The target is a DUF3310 domain-containing protein.

Target sequence: MTEEKINHPAHYNQLPHEVIEIVADRDFCSGNVVKYLMRAPYKGNAVDDLKKARWYLIWLLEHNYPIGSRDLYHKEYRMTCENANAISGPGAGEISKAIKLFVSGYGEEALAAIDKAIDEQESEK

Starting minibinder: MSNLTDKELKLIIAILYGMLMFLSEIIKSLGKSKKFSKEEQVKIVLKIIEIADYIYKAIDVAEEERRKQ

Co-folded model of the target and the binder:
Amino acid sequence: MTEEKINHPAHYNQLPHEVIEIVADRDFCSGNVVKYLMRAPYKGNAVDDLKKARWYLIWLLEHNYPIGSRDLYHKEYRMTCENANAISGPGAGEISKAIKLFVSGYGEEALAAIDKAIDEQESEK
Amino acid sequence: MSNLTDKELKLIIAILYGMLMFLSEIIKSLGKSKKFSKEEQVKIVLKIIEIADYIYKAIDVAEEERRKQ
Repeated sequence: MTEEKINHPAHYNQLPHEVIEIVADRDFCSGNVVKYLMRAPYKGNAVDDLKKARWYLIWLLEHNYPIGSRDLYHKEYRMTCENANAISGPGAGEISKAIKLFVSGYGEEALAAIDKAIDEQESEK
Repeated sequence: MSNLTDKELKLIIAILYGMLMFLSEIIKSLGKSKKFSKEEQVKIVLKIIEIADYIYKAIDVAEEERRKQ
């Protein structure tokens, strides 16, 4: 039933937590950073998703918008880190690192990890 | 576990998690004062996330034991 899938959507597809639960309270730009980083390993065009995350992160950094979770005690921070720990596939190490650094407030270091992940994906081609 | 209630154990674990997150905030603050390089801060923060993951898995075990009772 469509209602069952809406309430329990097919996952991205190996992650412990639904991305909507993580990004629902984030602003548009920071939510998209997290969304595209988590989507990249599981969608067919990982480099496109990594570049989208990169664009939103650069926007946040250039405009001095907040990076990271609002509250480290909030379940959003924990769920984000648990999803990051579950990421697998090519580039997974740098993608996981980027997510963890982003939600911890290390935006430039997260950007460096995204760039490394893009380089790894392009080298495999 | 037989010496502590499930509720007391969960409270202790939550306090430990809170202390780790507070330490993460202190590390970030000290980094702004240049007492730690960004590389050192990153290493410490990633380690804190690793430890926090262990703490939350311990909470999950305690919840599972409560359901069995």

All structures and outcomes here are computed predictions, untested by experiment.

## Mutant 1

Q: Suppose I27L, V45M and Y56W enter the binder. What happens to predicted binding?

A: It likely improves greatly, making this mutant the incumbent, the design to build on. Binder Trp56 keeps tyrosine's contact with target Arg78, adds Tyr77 and Cys81, and hydrogen-bonds to the Leu72 backbone. Binder Met45 reaches beyond target Tyr106 to Leu101 and Ser104, while position 27 moves from grazing Tyr106 to resting on Leu72. Broader nonpolar packing may help, but the whole binder shifts, and no single substitution can take the credit.

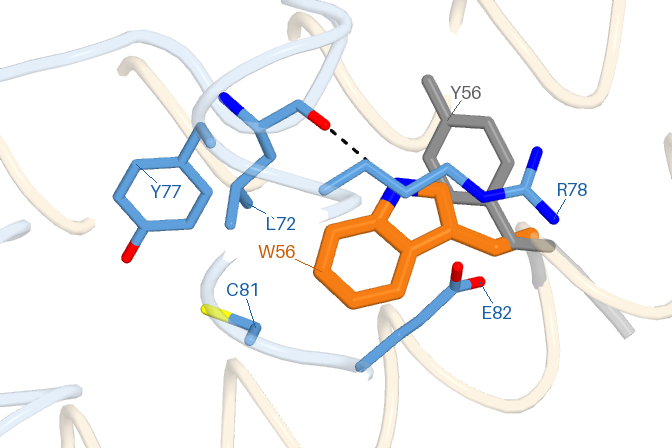
Y56W beside target Leu72, Tyr77 and Arg78, with the old side chain gray, the new orange and target residues blue. Each close-up shows one of several predicted models, with close polar atoms joined by dashes; the discussion ignores those that don't recur across predictions.

## Mutant 2

Q: Do L23Y, S24M and K28N damage predicted binding?

A: They do, severely, and no reliable bound arrangement emerges. In the incumbent, Leu23 touches target Leu72, Ser24 hydrogen-bonds to that residue's backbone, and Lys28 pairs with target Asp71. Losing both the hydroxyl and the charge may loosen the hold on this loop.

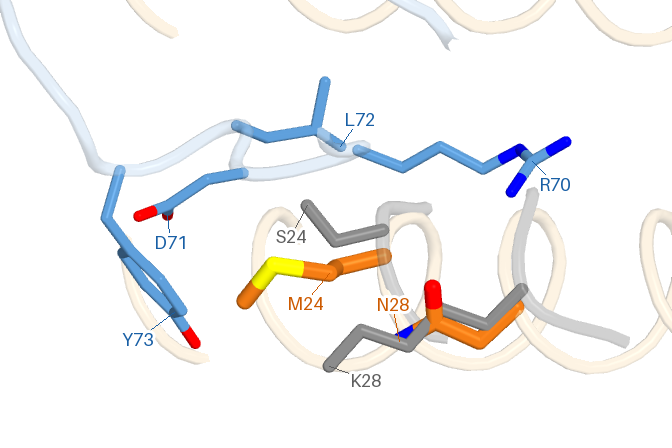
S24M and K28N near target Asp71, Leu72 and Tyr73.

## Mutant 3

Q: Is the M21R, L30A, A52I mutant an improvement?

A: No, a large regression is predicted. Binder Arg21 keeps methionine's contact with target Tyr73 and adds a salt bridge to Asp71. However, binder Leu20, Ser24 and Leu27 lose contacts with that loop, Ile52 only grazes target Leu72 where alanine fitted against it, and Ala30 has no steady partner. The new charge pair apparently cannot compensate.

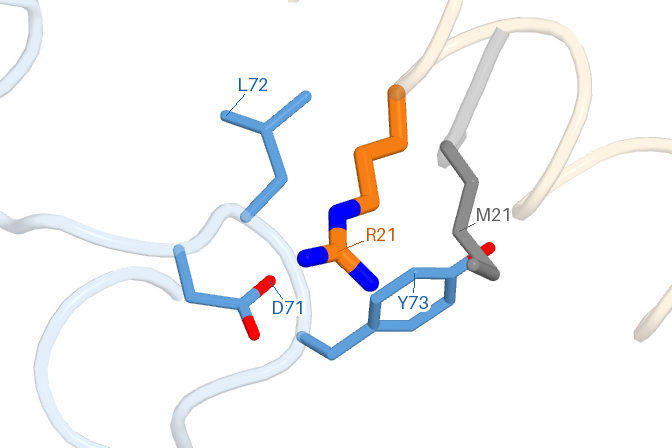
M21R near target Asp71, Leu72 and Tyr73.

## Mutant 4

Q: What would L30F, Q41W and L46V do to binding?

A: It would probably weaken sharply, with the binder's placement uncertain. Tryptophan may disrupt binder Gln41's hydrogen bond to target Tyr106, which binder Leu30 also brushes. Valine may be too short to match Leu46's packing against the target's Lys97 and Lys100.

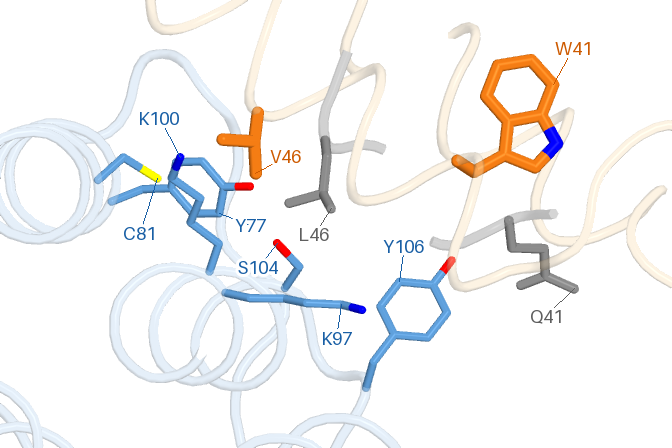
L46V and Q41W near target Lys97, Lys100 and Tyr106.

## Mutant 5

Q: Do L20D, K38N and W56D harm binding?

A: Yes, modelled binding suffers badly, with no dependable complex. Binder Leu20 and Trp56 both cover target Leu72, so aspartates put charge where nonpolar surface seems useful. Binder Lys38's packing against target Tyr106 and Glu109 is also at risk.

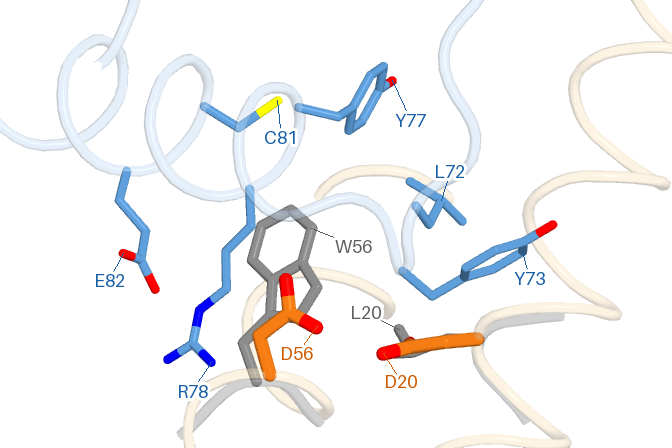
W56D and L20D near target Leu72, Tyr73 and Arg78.

## Mutant 6

Q: Does combining L20M, M45S and L46F improve binding?

A: No, predicted binding is far worse, and the docking is unresolved. Serine probably cannot span target Leu101, Ser104 and Tyr106 as binder Met45 does. The other substitutions reshape side chains that lie against target Leu72 and Tyr73 (position 20) and Lys97 and Lys100 (position 46).

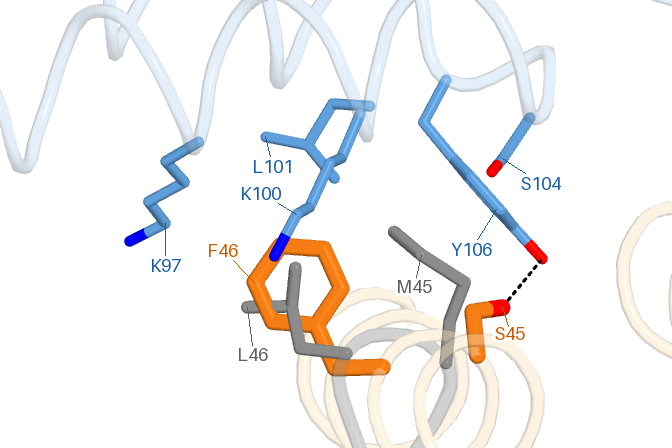
L46F and M45S near target Lys100, Leu101 and Tyr106.

## Mutant 7

Q: Suppose the binder takes K28H, Q41Y and I49D. What follows?

A: Binding likely weakens greatly, and no clear placement emerges. Aspartate brings a charge where binder Ile49 meets target Cys81 and Lys100, and burying it may be costly even beside a lysine. The incumbent's salt bridge to target Asp71 and hydrogen bond to Tyr106 may also go.

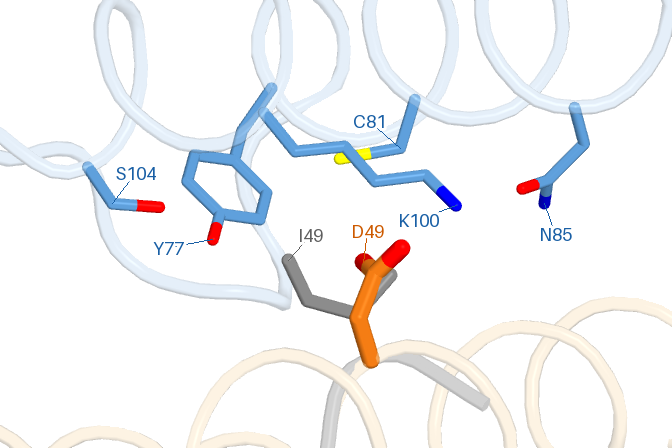
I49D near target Tyr77, Cys81 and Lys100.

## Mutant 8

Q: Is binding damaged by M21D, S24Q and I49E?

A: It is, heavily, in a prediction that leaves the geometry unsettled. Binder Met21 and Ser24 lie against target Tyr73, and binder Ile49 against target Cys81 and Lys100. Acids plausibly suit these packing roles poorly, and glutamine may crowd serine's site.

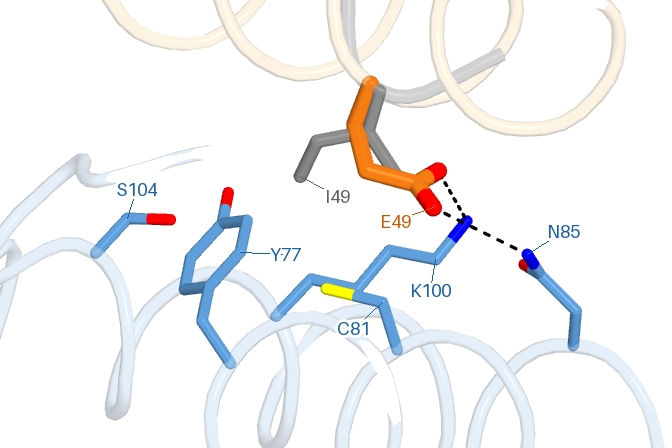
I49E near target Cys81, Asn85 and Lys100.

## Mutant 9

Q: Does the L23Y, S24V, D60L mutant improve on the incumbent?

A: No, it is expected to bind far worse and cannot be placed reliably. Valine lacks binder Ser24's hydrogen-bonding hydroxyl, and leucine cannot replace binder Asp60's salt bridge to target Arg78. L23Y, beside target Leu72, again accompanies a loss but is never tested alone.

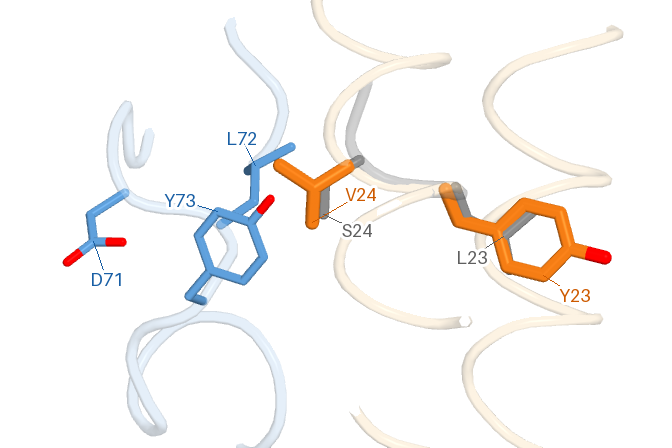
S24V and L23Y near target Asp71, Leu72 and Tyr73.

## Mutant 10

Q: How would binding respond to L20F, L27E and L30M?

A: It would probably fall steeply. Binder Phe20 keeps target Tyr73 but loses Leu72. Binder Glu27 also leaves that leucine, perhaps because a carboxylate prefers water, while Met30, like leucine before it, only skims target Tyr106. Binder Ser24 and Gln41 lose their hydrogen bonds too.

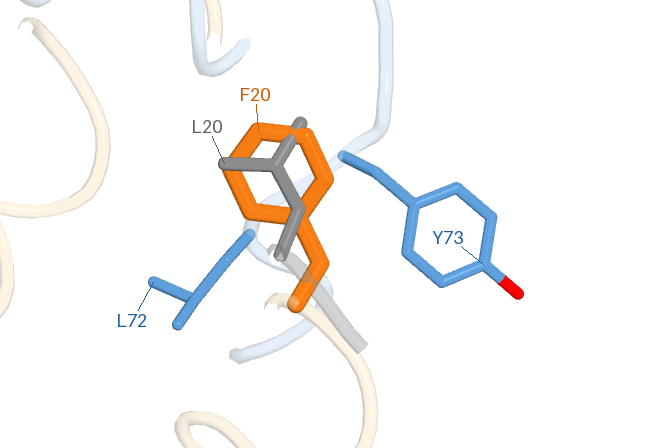
L20F near target Leu72 and Tyr73.

## Mutant 11

Q: Do L23M, L27F and V42R impair binding?

A: Yes, computed binding suffers greatly, without a trustworthy arrangement. Binder Leu23 and Leu27 both fit against target Leu72, where shape may matter. Arginine could in principle pair with target Glu109, but may be too large for binder Val42's place against target Leu101.

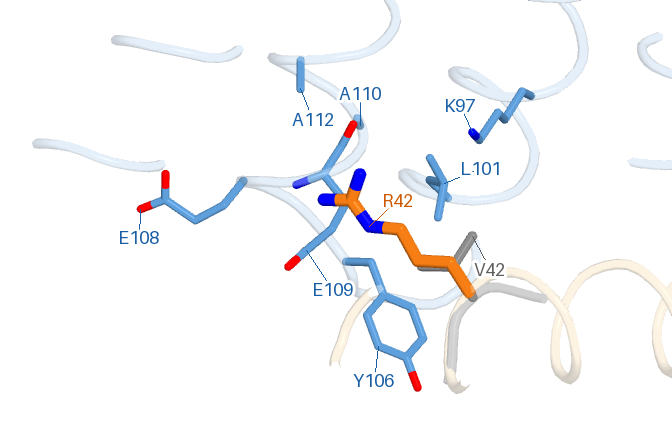
V42R near target Leu101, Tyr106 and Glu109.

## Mutant 12

Q: Are Q41Y, V42M and W56D together an improvement?

A: No, they give a large predicted regression and an uncertain complex. Aspartate cannot reproduce binder Trp56's broad aromatic contact with target Leu72, Tyr77, Arg78 and Cys81. The larger residues at binder positions 41 and 42 may also disturb the fit around target Tyr106 and Leu101.

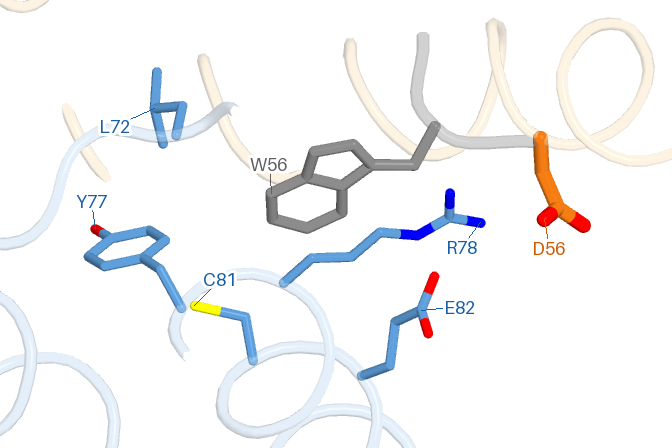
W56D near target Tyr77, Arg78 and Glu82.

## Mutant 13

Q: Suppose G31I, K38E and V42L are introduced. How does binding change?

A: It likely becomes much weaker, with no settled docking. Binder Lys38 lies against target Glu109, so glutamate there could be repelled. The other substitutions add bulk near target Tyr106 and Leu101.

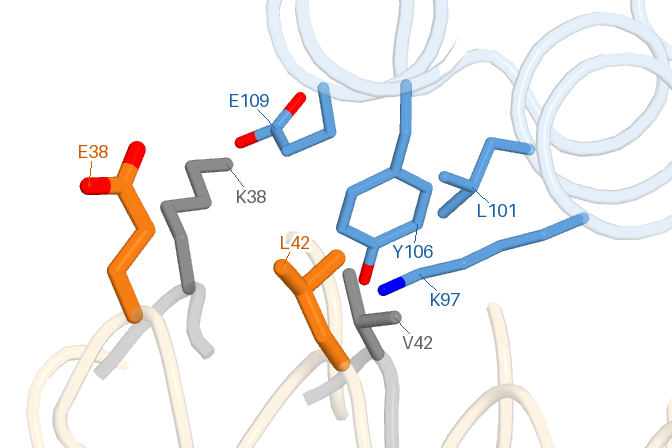
V42L and K38E near target Leu101, Tyr106 and Glu109.

## Mutant 14

Q: Do M21Q, D53N and D60T hurt binding?

A: They do; predicted binding declines, though less drastically. Binder Gln21 retains methionine's contact with target Tyr73. Binder Asn53 removes a negative charge near target Glu82 and hydrogen-bonds to Asn85, while binder Thr60 trades a salt bridge with target Arg78 for a hydrogen bond. That trade, or the greater polarity at 21, may outweigh the gain.

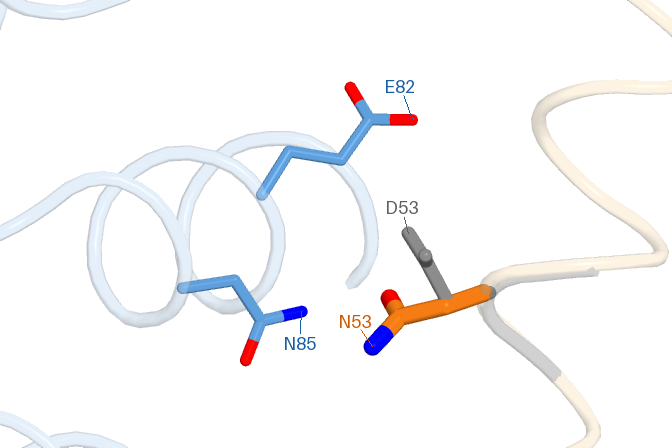
D53N near target Glu82 and Asn85.

## Mutant 15

Q: Does the M45Y, W56Q, K57E mutant bind better?

A: No, it is predicted to be far worse, and its position is unclear. Glutamine removes the binder's ring beside target Arg78, and rigid tyrosine may not fit methionine's space by target Leu101 and Tyr106. Binder Lys57 only brushes Arg78, so contacts say little about its role.

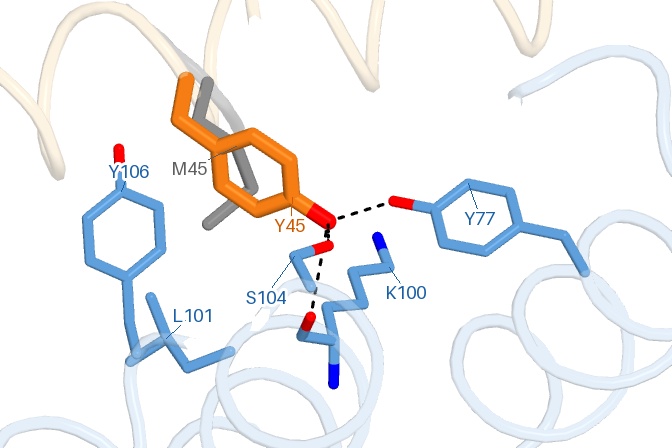
M45Y near target Leu101, Ser104 and Tyr106.

## Mutant 16

Q: What happens with K38E, V42L and I49L?

A: Binding probably drops sharply, with no convincing complex. K38E and V42L recur from mutant 13, again risking repulsion and crowding at target Glu109. Leucine keeps binder position 49 nonpolar beside target Cys81, but its effect cannot be separated from theirs.

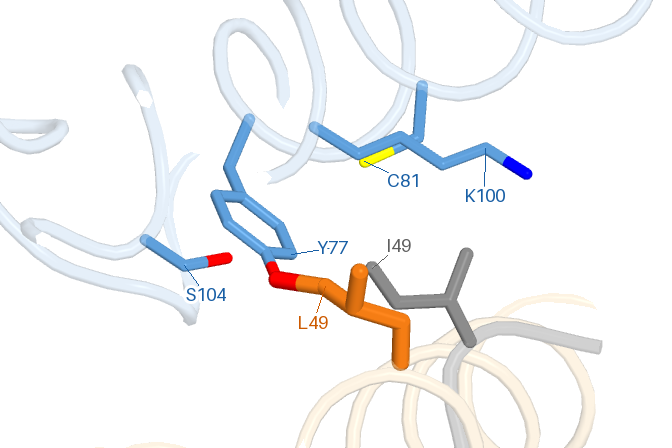
I49L near target Tyr77, Cys81 and Lys100.

## Mutant 17

Q: Does binding suffer with Y17K, V42L and K57R?

A: It does, greatly, in a model with no secure placement. The binder gives up Tyr17's ring against target Tyr73, and Arg57 keeps a positive charge near target Arg78. Every larger replacement for binder Val42 accompanies a loss, suggesting limited room, though none is tested alone.

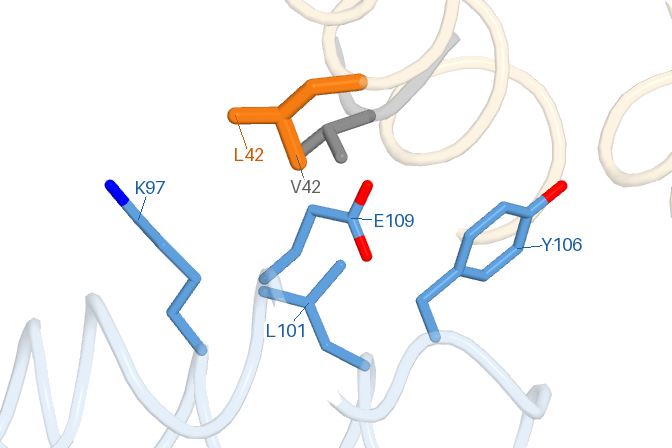
V42L near target Leu101, Tyr106 and Glu109.

## Mutant 18

Q: Do G31K, M45V and W56Y amount to an improvement?

A: Yes, predicted binding improves, and this becomes the incumbent. Where glycine hardly reaches target Tyr106, binder Lys31 lies against it and hydrogen-bonds to the target's Gly105 backbone. Binder Val45 and Tyr56 cover less than their predecessors, but keep target Tyr106 and Arg78 respectively, and the bond to Leu72's backbone survives. Binder Ser24 gains a hydrogen bond to target Asp71, and binder Ile49 reaches target Tyr77. These gains plausibly outweigh the lost packing.

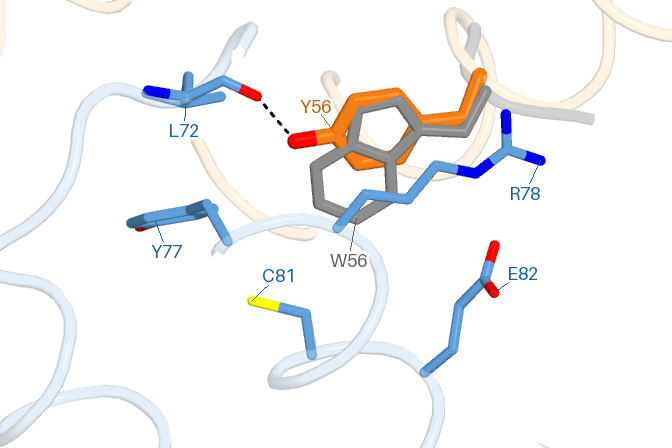
W56Y near target Leu72, Tyr77 and Arg78.

## What the target wants

Mutant 18 is the best design overall: MSNLTDKELKLIIAILYGMLMFLSEILKSLKKSKKFSKEEQVKIVLKIIEIADYIYKAIDVAEEERRKQ

Positions 45 and 56 are back to their starting residues, so I27L and G31K together suffice for a large predicted gain over the start.

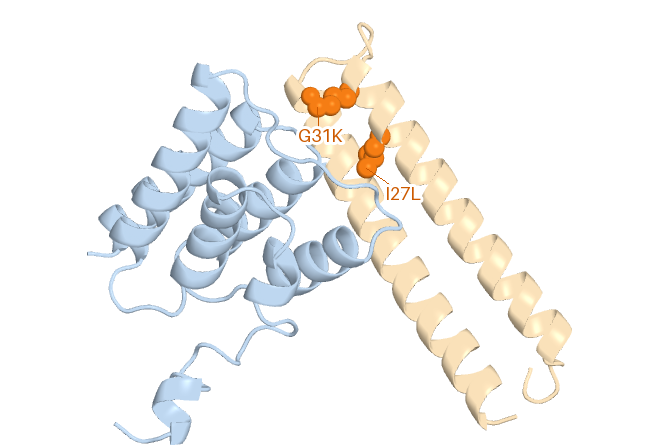
The final complex, with the target pale blue, the binder pale orange, and I27L and G31K as orange spheres.

The predictions favor surrounding the target's Leu72 and Tyr73 with nonpolar binder residues: Leu20, Met21, Leu23, Leu27, Ile48 and a small Ala52. Binder Ser24 and an aromatic hydrogen-bond donor at 56 engage that loop's backbone, while binder Lys28 and Asp60 pair with target Asp71 and Arg78 respectively.

Around target Gly105 and Tyr106, they favor binder Lys31 and Gln41 for hydrogen bonding and Val45 for packing. Aliphatic side chains at binder positions 42, 46 and 49 cover the neighboring target helices.

Because substitutions always come in groups, the cautions are inferences: avoid acids at binder packing positions or facing target Glu109, extra bulk at 24 or 42, and loss of the ring at 56 or the salt bridges.